The starting design is a nanobody that sits against its target mainly through its CDR1 and CDR3 loops. The target is an Ssb-like OB fold domain from a single-stranded DNA binding protein of a Candidatus Heimdallarchaeota archaeon.

Target sequence: MKIENLQPEANFDELKVRVVSKDGPREVQSRDRTLYVWDVLVVDETGSTVLTLWGRDAAEEYKIGQVISIQNGWCKMFRDKKQISLGKVGKIFPADDDPNIPTKVPE

Starting nanobody: QVQLQESGGGLVQAGGSLRLSCAASGSILSDYQYTWYRQAPGKQREWVATMYSDGGTKYASSVEGRFTLSRDNAKNTVYLQMNSLKPEDTAVYYCNLSDPRDSYWGQGTQVTVSS

The predicted pose of the binder on its target:
């Protein structure tokens, strides 16, 4: 599965991607609760997407340039673009470096 | 968890108007967007219009000038005012609410425009 093959409103089994940037945490309100979300820009050889992570420190363990495997994630349309999250059962695993995955967004 | 309920569909003559409602219940995040889609039998689902959490709107070219989004934040409800309806507007209309975590869909409301 590659980023270009993501289908909105569908689960995906696995994406192997590189972390390009981490933006956050930003506050999001839910009734009387403040939640925190990170927008993590990830790439593969076919494109880029945003992975959302939830929690004040949720992106802390992932370094810029790190290759990760996102398993059993969810894809949706948000802000006119395909974006991904872990959903209910998604997990992130470290992965071996892969020289075919770019270190920055193409172009 | 968020649940959406569409209403306001029905049968109308060409040139007429309908107002669709999408009422949301549950814990809505402050960073969201509402989108109306429609799907006629045997066709792919088509984007109609989007309202962003800051109040901005966008419309498909096939409906711009005829359809207008509005919202009532106190009721967590988005409205689609559909004027100058045409037979090609006949479809099931779906409300979608999307946020950085997930997305939610209503069951749809039928709009039928007769000539």
């Amino acid at each position: 599965m590659k980023i270009e093959n993501l289908q909105p409103e569908a689960n995906f089994d696995e994406l192997k991607v590189r972390v390009v940037s981490k933006d956050g945490p930003r506050e999001v309100q839910s009734r009387d609760r403040t939640l925190y979300v990170w927008d993590v820009l990830v790439v593969d050889e076919t494109g880029s997407t945003v992975l959302t992570l939830w929690g004040r420190d949720a992106a802390e363990e992932y370094k810029i340039g790190q290759v990760i495997s996102i398993q059993n994630g969810w894809c949706k349309m948000f802000r006119d673009k395909k974006q991904i999250s872990l959903g209910k059962v998604g997990k992130i695993f470290p992965a071996d470096d892969d020289p075919n995955i770019p270190t920055k967004v193409p172009e | 968890q968020v649940q959406l309920q569409e209403s306001g569909g029905g049968l109308v003559q060409a040139g007429g108007s309908l107002r669709l409602s999408c009422a949301a219940s549950g814990s809505i995040l402050s960073d969201y967007q509402y989108t109306w889609y429609r799907q006629a039998p045997g066709k792919q689902r088509e984007w109609v219009a989007t309202m962003y959490s800051d109040g901005g709107t966008k419309y498909a070219s096939s409906v711009e000038g005829r359809f207008t989004l509005s919202r009532d934040n106190a009721k967590n409800t988005v409205y689609l005012q559909m004027n100058s309806l045409k037979p090609e507007d006949t479809a099931v209309y779906y409300c979608n609410l999307s946020d950085p975590r997930d997305s939610y869909w209503g069951q749809g409301t039928q709009v039928t425009v007769s000539s």

Numbering runs sequentially along each chain, not by an antibody scheme. The binder's CDR1 lies along target residues Val28 to Ser30 and reaches target Arg26 and Arg79. CDR2 meets target Asp80 in a loop, while CDR3 rests on strands carrying target Thr52, Trp54, Trp74 and Phe78. Each step edits the parent, the best binder so far. All structures and outcomes here are computed predictions that no experiment has verified.

Problem: If L29F and D31W were made in CDR1, would binding suffer?

Solution: Yes, it is predicted to suffer greatly. In the parent, Leu29 packs against target Val28, Ser30 and Trp54, and Asp31 forms salt bridges with target Arg26 and Arg79. The variant has no reliable placement. Tryptophan cannot pair with those charges, a plausible cause, though neither edit is tested alone.

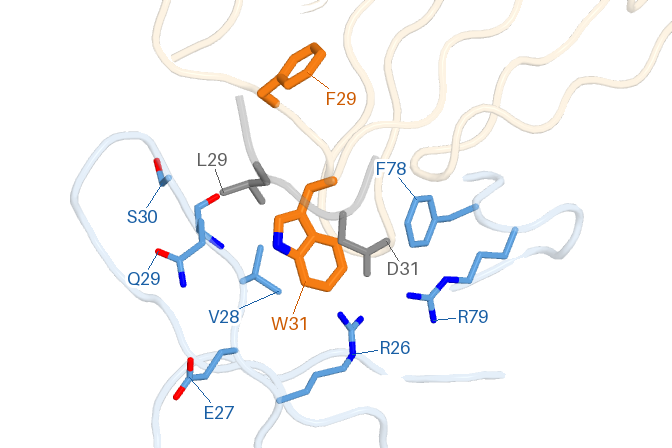
D31W and L29F overlaid on the parent's pose near target Arg26, Val28 and Arg79, with old side chains gray, new ones orange and target residues blue. In every panel, a dashed line is a polar contact in that particular model; some don't hold up in repeat predictions, and the text doesn't count them.

Problem: Would you keep the variant with S27D, Q33E, S98A and R101F, or drop it?

Solution: Keep it; predicted binding improves greatly, and it becomes the parent. In CDR3, Phe101 retains the arginine's contact with target Trp54 and backbone hydrogen bond to target Ser85, and adds packing on target Val37, Thr52 and Leu53. Ala98 gives up a hydrogen bond to the backbone of target Met77.

In CDR1, Asp27 turns a glancing contact into packing on target Ser30 and Arg31, with a hydrogen bond to the latter's backbone. Glu33 keeps the glutamine's contacts with target Phe78 and Arg79. Binder Leu29 and Pro100 leave target Trp54, and Leu29 reaches target Leu35. Extra packing and a more negative charge near the target's arginines may both help, but the edits share the credit.

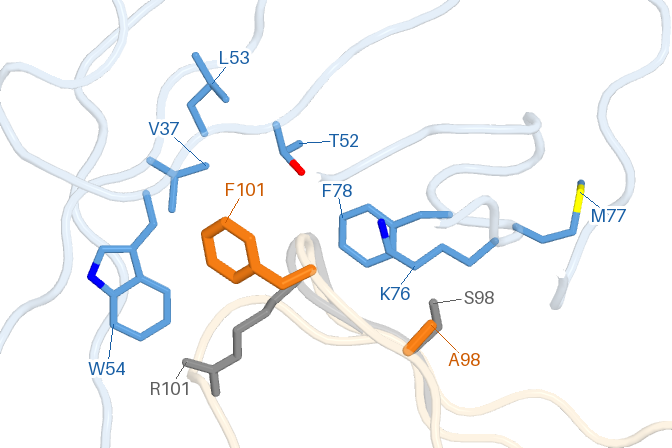
R101F and S98A beside target Val37, Thr52, Trp54 and Met77.

Problem: Is the S30F and D31Y variant worth pursuing for binding?

Solution: No, it is predicted to bind far worse. Binder Ser30 hydrogen-bonds to the backbone of target Gln29, and Asp31 pairs with two target arginines. The aromatic replacements yield no dependable pose, perhaps because they add bulk and remove charge along a closely fitted strand.

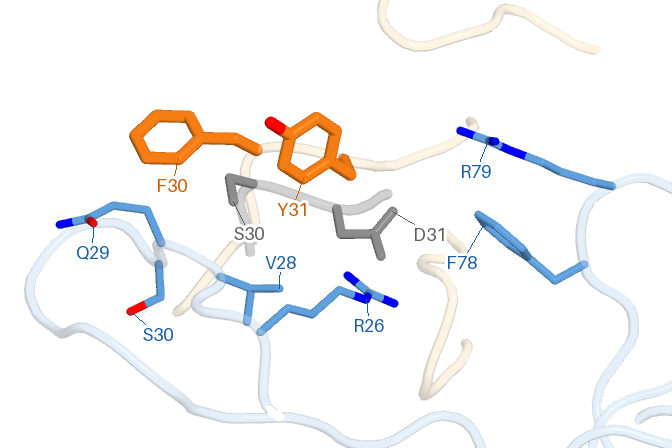
D31Y and S30F beside target Arg26, Gln29 and Arg79.

Problem: Would binding suffer with D99E and S103Y in CDR3?

Solution: Yes, the predicted loss is large. Binder Asp99 only brushes target Lys76 and Phe78, while Ser103 hydrogen-bonds to target Glu9. The variant's position is uncertain. Tyrosine may hold its hydroxyl too far out to replace serine's, though the longer acid could also matter.

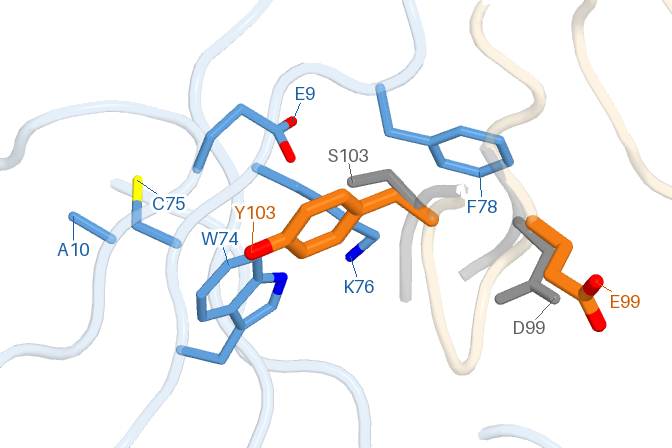
S103Y and D99E overlaid on the parent's pose near target Glu9, Lys76 and Phe78.

Problem: Would you keep or drop L29I, P100A, F101H and D102W together?

Solution: Drop them; modelled binding falls sharply, with no convincing pose. Binder Pro100 packs on target Thr52 and Phe78, and its backbone hydrogen-bonds to target Thr52 and Lys76. Alanine may loosen that arrangement. The packing residues Leu29 and Phe101 and the lightly engaged Asp102 also change, so the cause stays open.

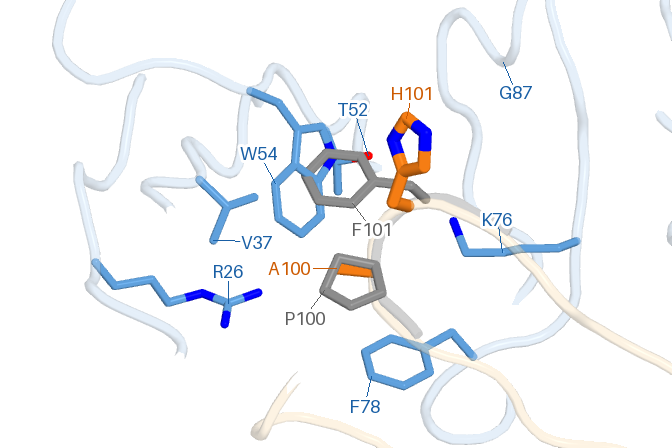
P100A and F101H beside target Thr52, Trp54 and Phe78.

Problem: Is the D31N and Y52L variant worth pursuing?

Solution: No, its expected binding is much weaker, and it cannot be placed with confidence. Asparagine keeps the shape of binder Asp31 but lacks the charge for target Arg26 and Arg79. In CDR2, leucine lacks the hydroxyl that Tyr52 offers target Asp80. Either loss could be responsible.

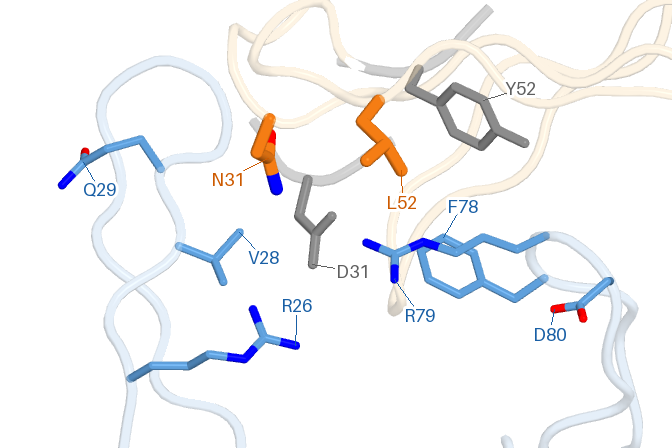
D31N and Y52L beside target Arg26, Arg79 and Asp80.

Problem: If D27Q, E33M, A98M and S103K were made, would binding suffer?

Solution: Yes, severely, according to the prediction. Binder Asp27 and Glu33 hydrogen-bond to the backbones of target Arg31 and Arg79, Ala98 skims target Met77, and Ser103 bonds to target Glu9. No trustworthy pose remains. Removing two acids and adding a lysine may suit this arginine-bearing surface poorly.

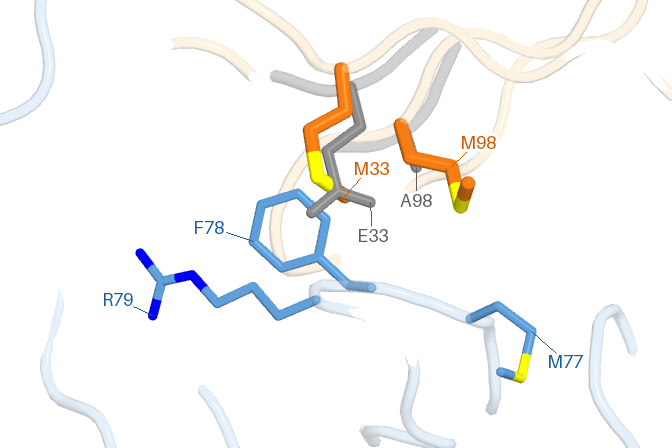
E33M and A98M overlaid on the parent's pose near target Met77, Phe78 and Arg79.

Problem: Would you keep a variant carrying S30W, D31I, E33L and N96H?

Solution: Drop it; predicted binding is far poorer, and its placement is unresolved. Binder Asn96 hardly meets target Glu9, but the three CDR1 residues form polar bonds to target Gln29, Arg26 and Arg79. Hydrophobic replacements probably leave those partners unsatisfied.

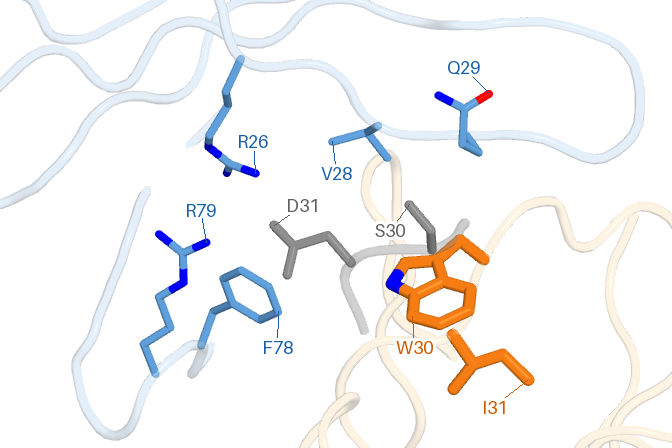
S30W and D31I overlaid on the parent's pose near target Arg26, Gln29 and Arg79.

Problem: Is it worth pursuing D27S, S30D, A98S and F101L together?

Solution: No, the modelled binding is far worse, with no settled pose. Two edits restore serines that the starting design accommodates, so suspicion falls on the others. Aspartate at binder position 30 may disturb the bonding to target Gln29, and leucine at 101 offers target Trp54 less surface than phenylalanine.

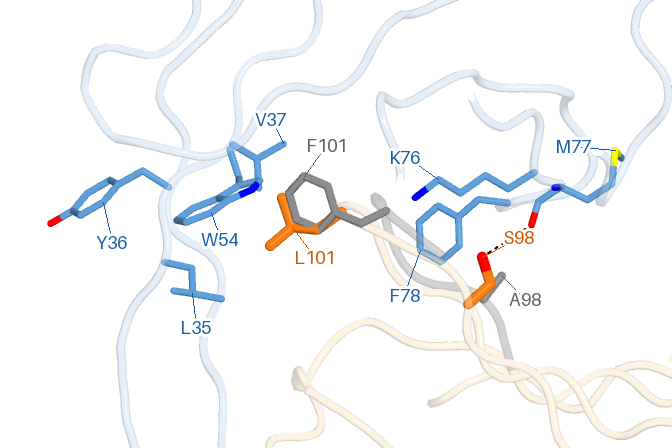
F101L and A98S beside target Val37, Trp54 and Met77.

Problem: Would L29F, D31N, K58I and D102N make binding suffer?

Solution: Yes, a steep decline is predicted, and the arrangement is uncertain. The edits remove the charges that pair binder Asp31 with target Arg26 and Arg79, and binder Lys58 with target Asp80. That seems a likely cost, although Leu29's packing and Asp102's faint contact with target Trp74 could also be affected.

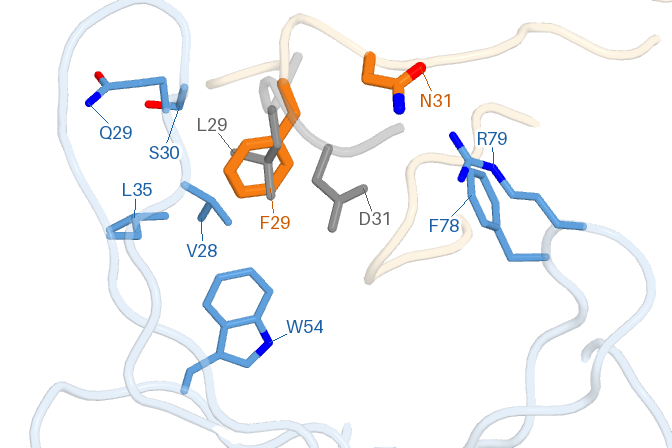
L29F and D31N beside target Val28, Trp54 and Arg79.

Problem: Would you keep or drop the S30G, Y32W, P100R and F101W variant?

Solution: Drop it; computed binding worsens greatly, and no credible pose emerges. Glycine removes binder Ser30's hydroxyl beside target Gln29, and Tyr32, which grazes target Phe78, grows larger. Arginine and tryptophan may crowd the patch around target Thr52 where binder Pro100 and Phe101 sit.

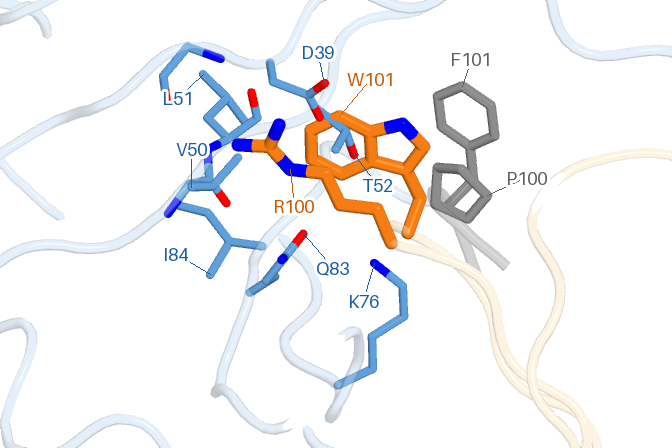
F101W and P100R overlaid on the parent's pose near target Val50, Thr52 and Lys76.

Problem: Is the variant with L29R, S30T, Y32D and D99R worth pursuing?

Solution: No, it is expected to bind much worse and has no clear placement. Arginine replaces binder Leu29 against the nonpolar target Val28 and Leu35, and another replaces Asp99 near target Lys76. Both charges look unsuitable, but the edits beside target Gln29 and Phe78 may contribute.

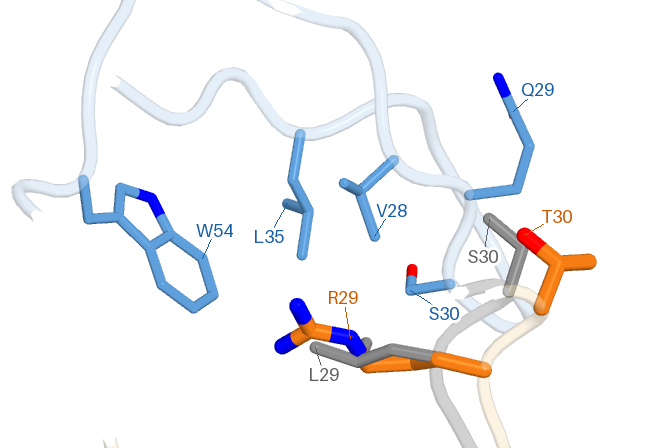
L29R and S30T overlaid on the parent's pose near target Val28, Gln29 and Leu35.

Problem: If Y52W and D99G were made, would binding suffer?

Solution: Yes, heavily in the model, which finds no secure pose. Tryptophan may be unable to reproduce binder Tyr52's hydrogen bond to target Asp80. Binder Asp99 makes little contact, but glycine there could leave CDR3 too flexible.

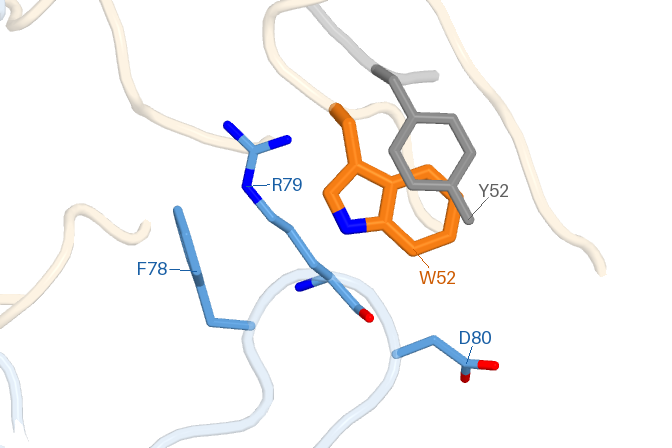
Y52W beside target Phe78, Arg79 and Asp80.

Problem: Would you keep Y52D, A98I, P100D and S103N?

Solution: Drop them; predicted binding is far weaker, and the pose is in doubt. On the parent's geometry, binder Asp52 would face the like charge of target Asp80, and Asp100 would replace proline against target Phe78. Positions 98 and 103 also grow, beside target Met77 and Glu9, so no single edit can be blamed.

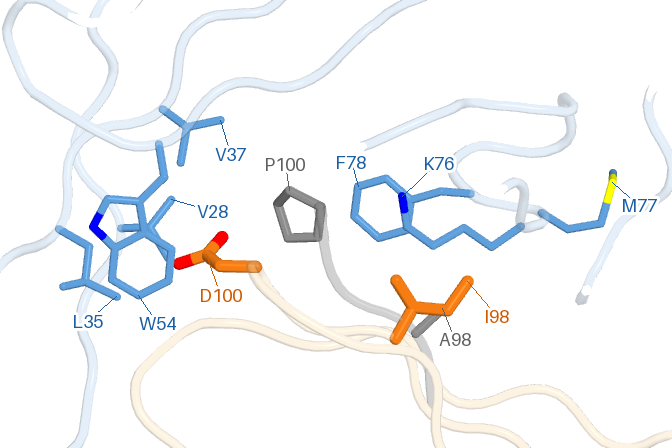
P100D and A98I overlaid on the parent's pose near target Trp54, Met77 and Phe78.

Problem: Is the E33M and A98L variant worth pursuing for binding?

Solution: No, it is predicted to bind far worse, without a reliable pose. Methionine cannot match binder Glu33's hydrogen bond to the backbone of target Arg79. Leucine may also need more room beside target Met77 and Phe78 than Ala98 does.

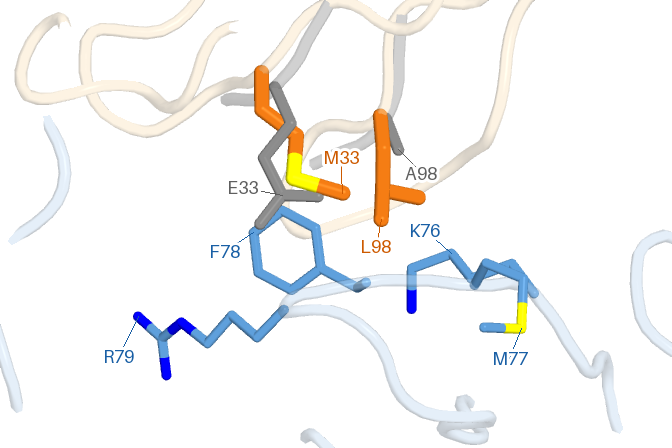
E33M and A98L overlaid on the parent's pose near target Met77, Phe78 and Arg79.

Problem: If Y32H and F101Q were made, would binding suffer?

Solution: No, predicted binding actually improves, and this variant becomes the parent. Binder His32 touches target Phe78 as lightly as the tyrosine does. Gln101 gives up phenylalanine's packing on target Val37, Thr52 and Leu53, but keeps its contacts with target Trp54 and Ser85. It adds hydrogen bonds to target Trp54 and the backbone of target Gly87.

Binder Leu29 and Pro100 return to target Trp54, and Asp102 hydrogen-bonds to target Trp74. Leu29 leaves target Leu35, and Asp27 stops packing on target Ser30. A slimmer, polar residue at 101 may let both loops settle around Trp54, although His32's share is unknown.

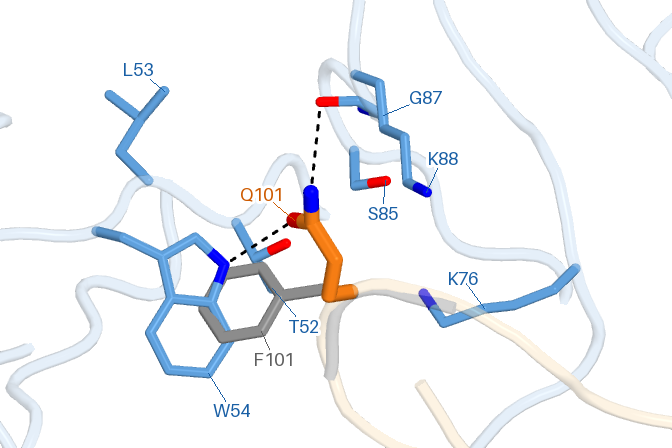
F101Q beside target Trp54, Ser85 and Gly87.

Problem: Would you keep the L29F and D102S variant or drop it?

Solution: Drop it; modelled binding suffers greatly. Binder Phe29 keeps leucine's partners and adds target Leu35, while Ser102 loses the hydrogen bond to target Trp74 and only grazes target Lys76. Binder Asp27 swaps its hydrogen bond to the backbone of target Arg31 for a salt bridge, and Asp99 gains a backbone hydrogen bond to target Lys76. The lost bond to Trp74 may matter, but these contacts do not explain so large a fall.

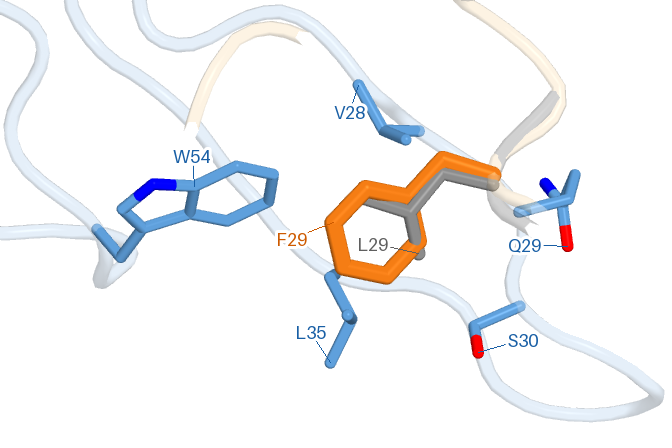
L29F beside target Val28, Leu35 and Trp54.

The best design overall is the parent produced by Y32H and F101Q. It differs from the start by S27D, Y32H, Q33E, S98A and R101Q, has a confidently modelled interface, and is predicted to bind far better.

Final nanobody: QVQLQESGGGLVQAGGSLRLSCAASGDILSDHEYTWYRQAPGKQREWVATMYSDGGTKYASSVEGRFTLSRDNAKNTVYLQMNSLKPEDTAVYYCNLADPQDSYWGQGTQVTVSS

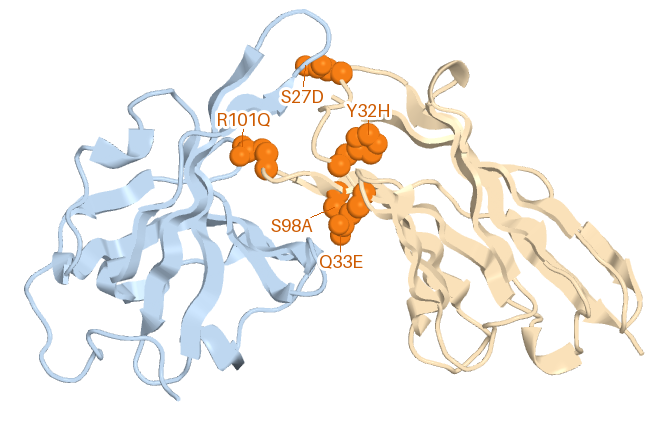
The whole final complex, with the target pale blue, the binder pale orange and side chains that differ from the start as orange spheres.

The predictions favor an acidic CDR1, with binder Asp31 pairing with target Arg26 and Arg79, and Asp27 and Glu33 bonding to target backbone. They favor leucine at 29 against target Val28 and Trp54, serine at 30 beside target Gln29, and tyrosine at 52 in CDR2 for target Asp80.

In CDR3, they favor a small residue at 98 and proline at 100 against target Phe78, then glutamine at 101 to pack on and hydrogen-bond with target Trp54. Binder Asp102 bonds to target Trp74, while Ser103 and framework Trp105 bond to target Glu9.

Since the edits come in groups, these preferences are inferences. They argue against removing the charge at 31, replacing Pro100, adding bulk at 30 or 98, and trading polar contacts for hydrophobic side chains at 31, 33 or 52.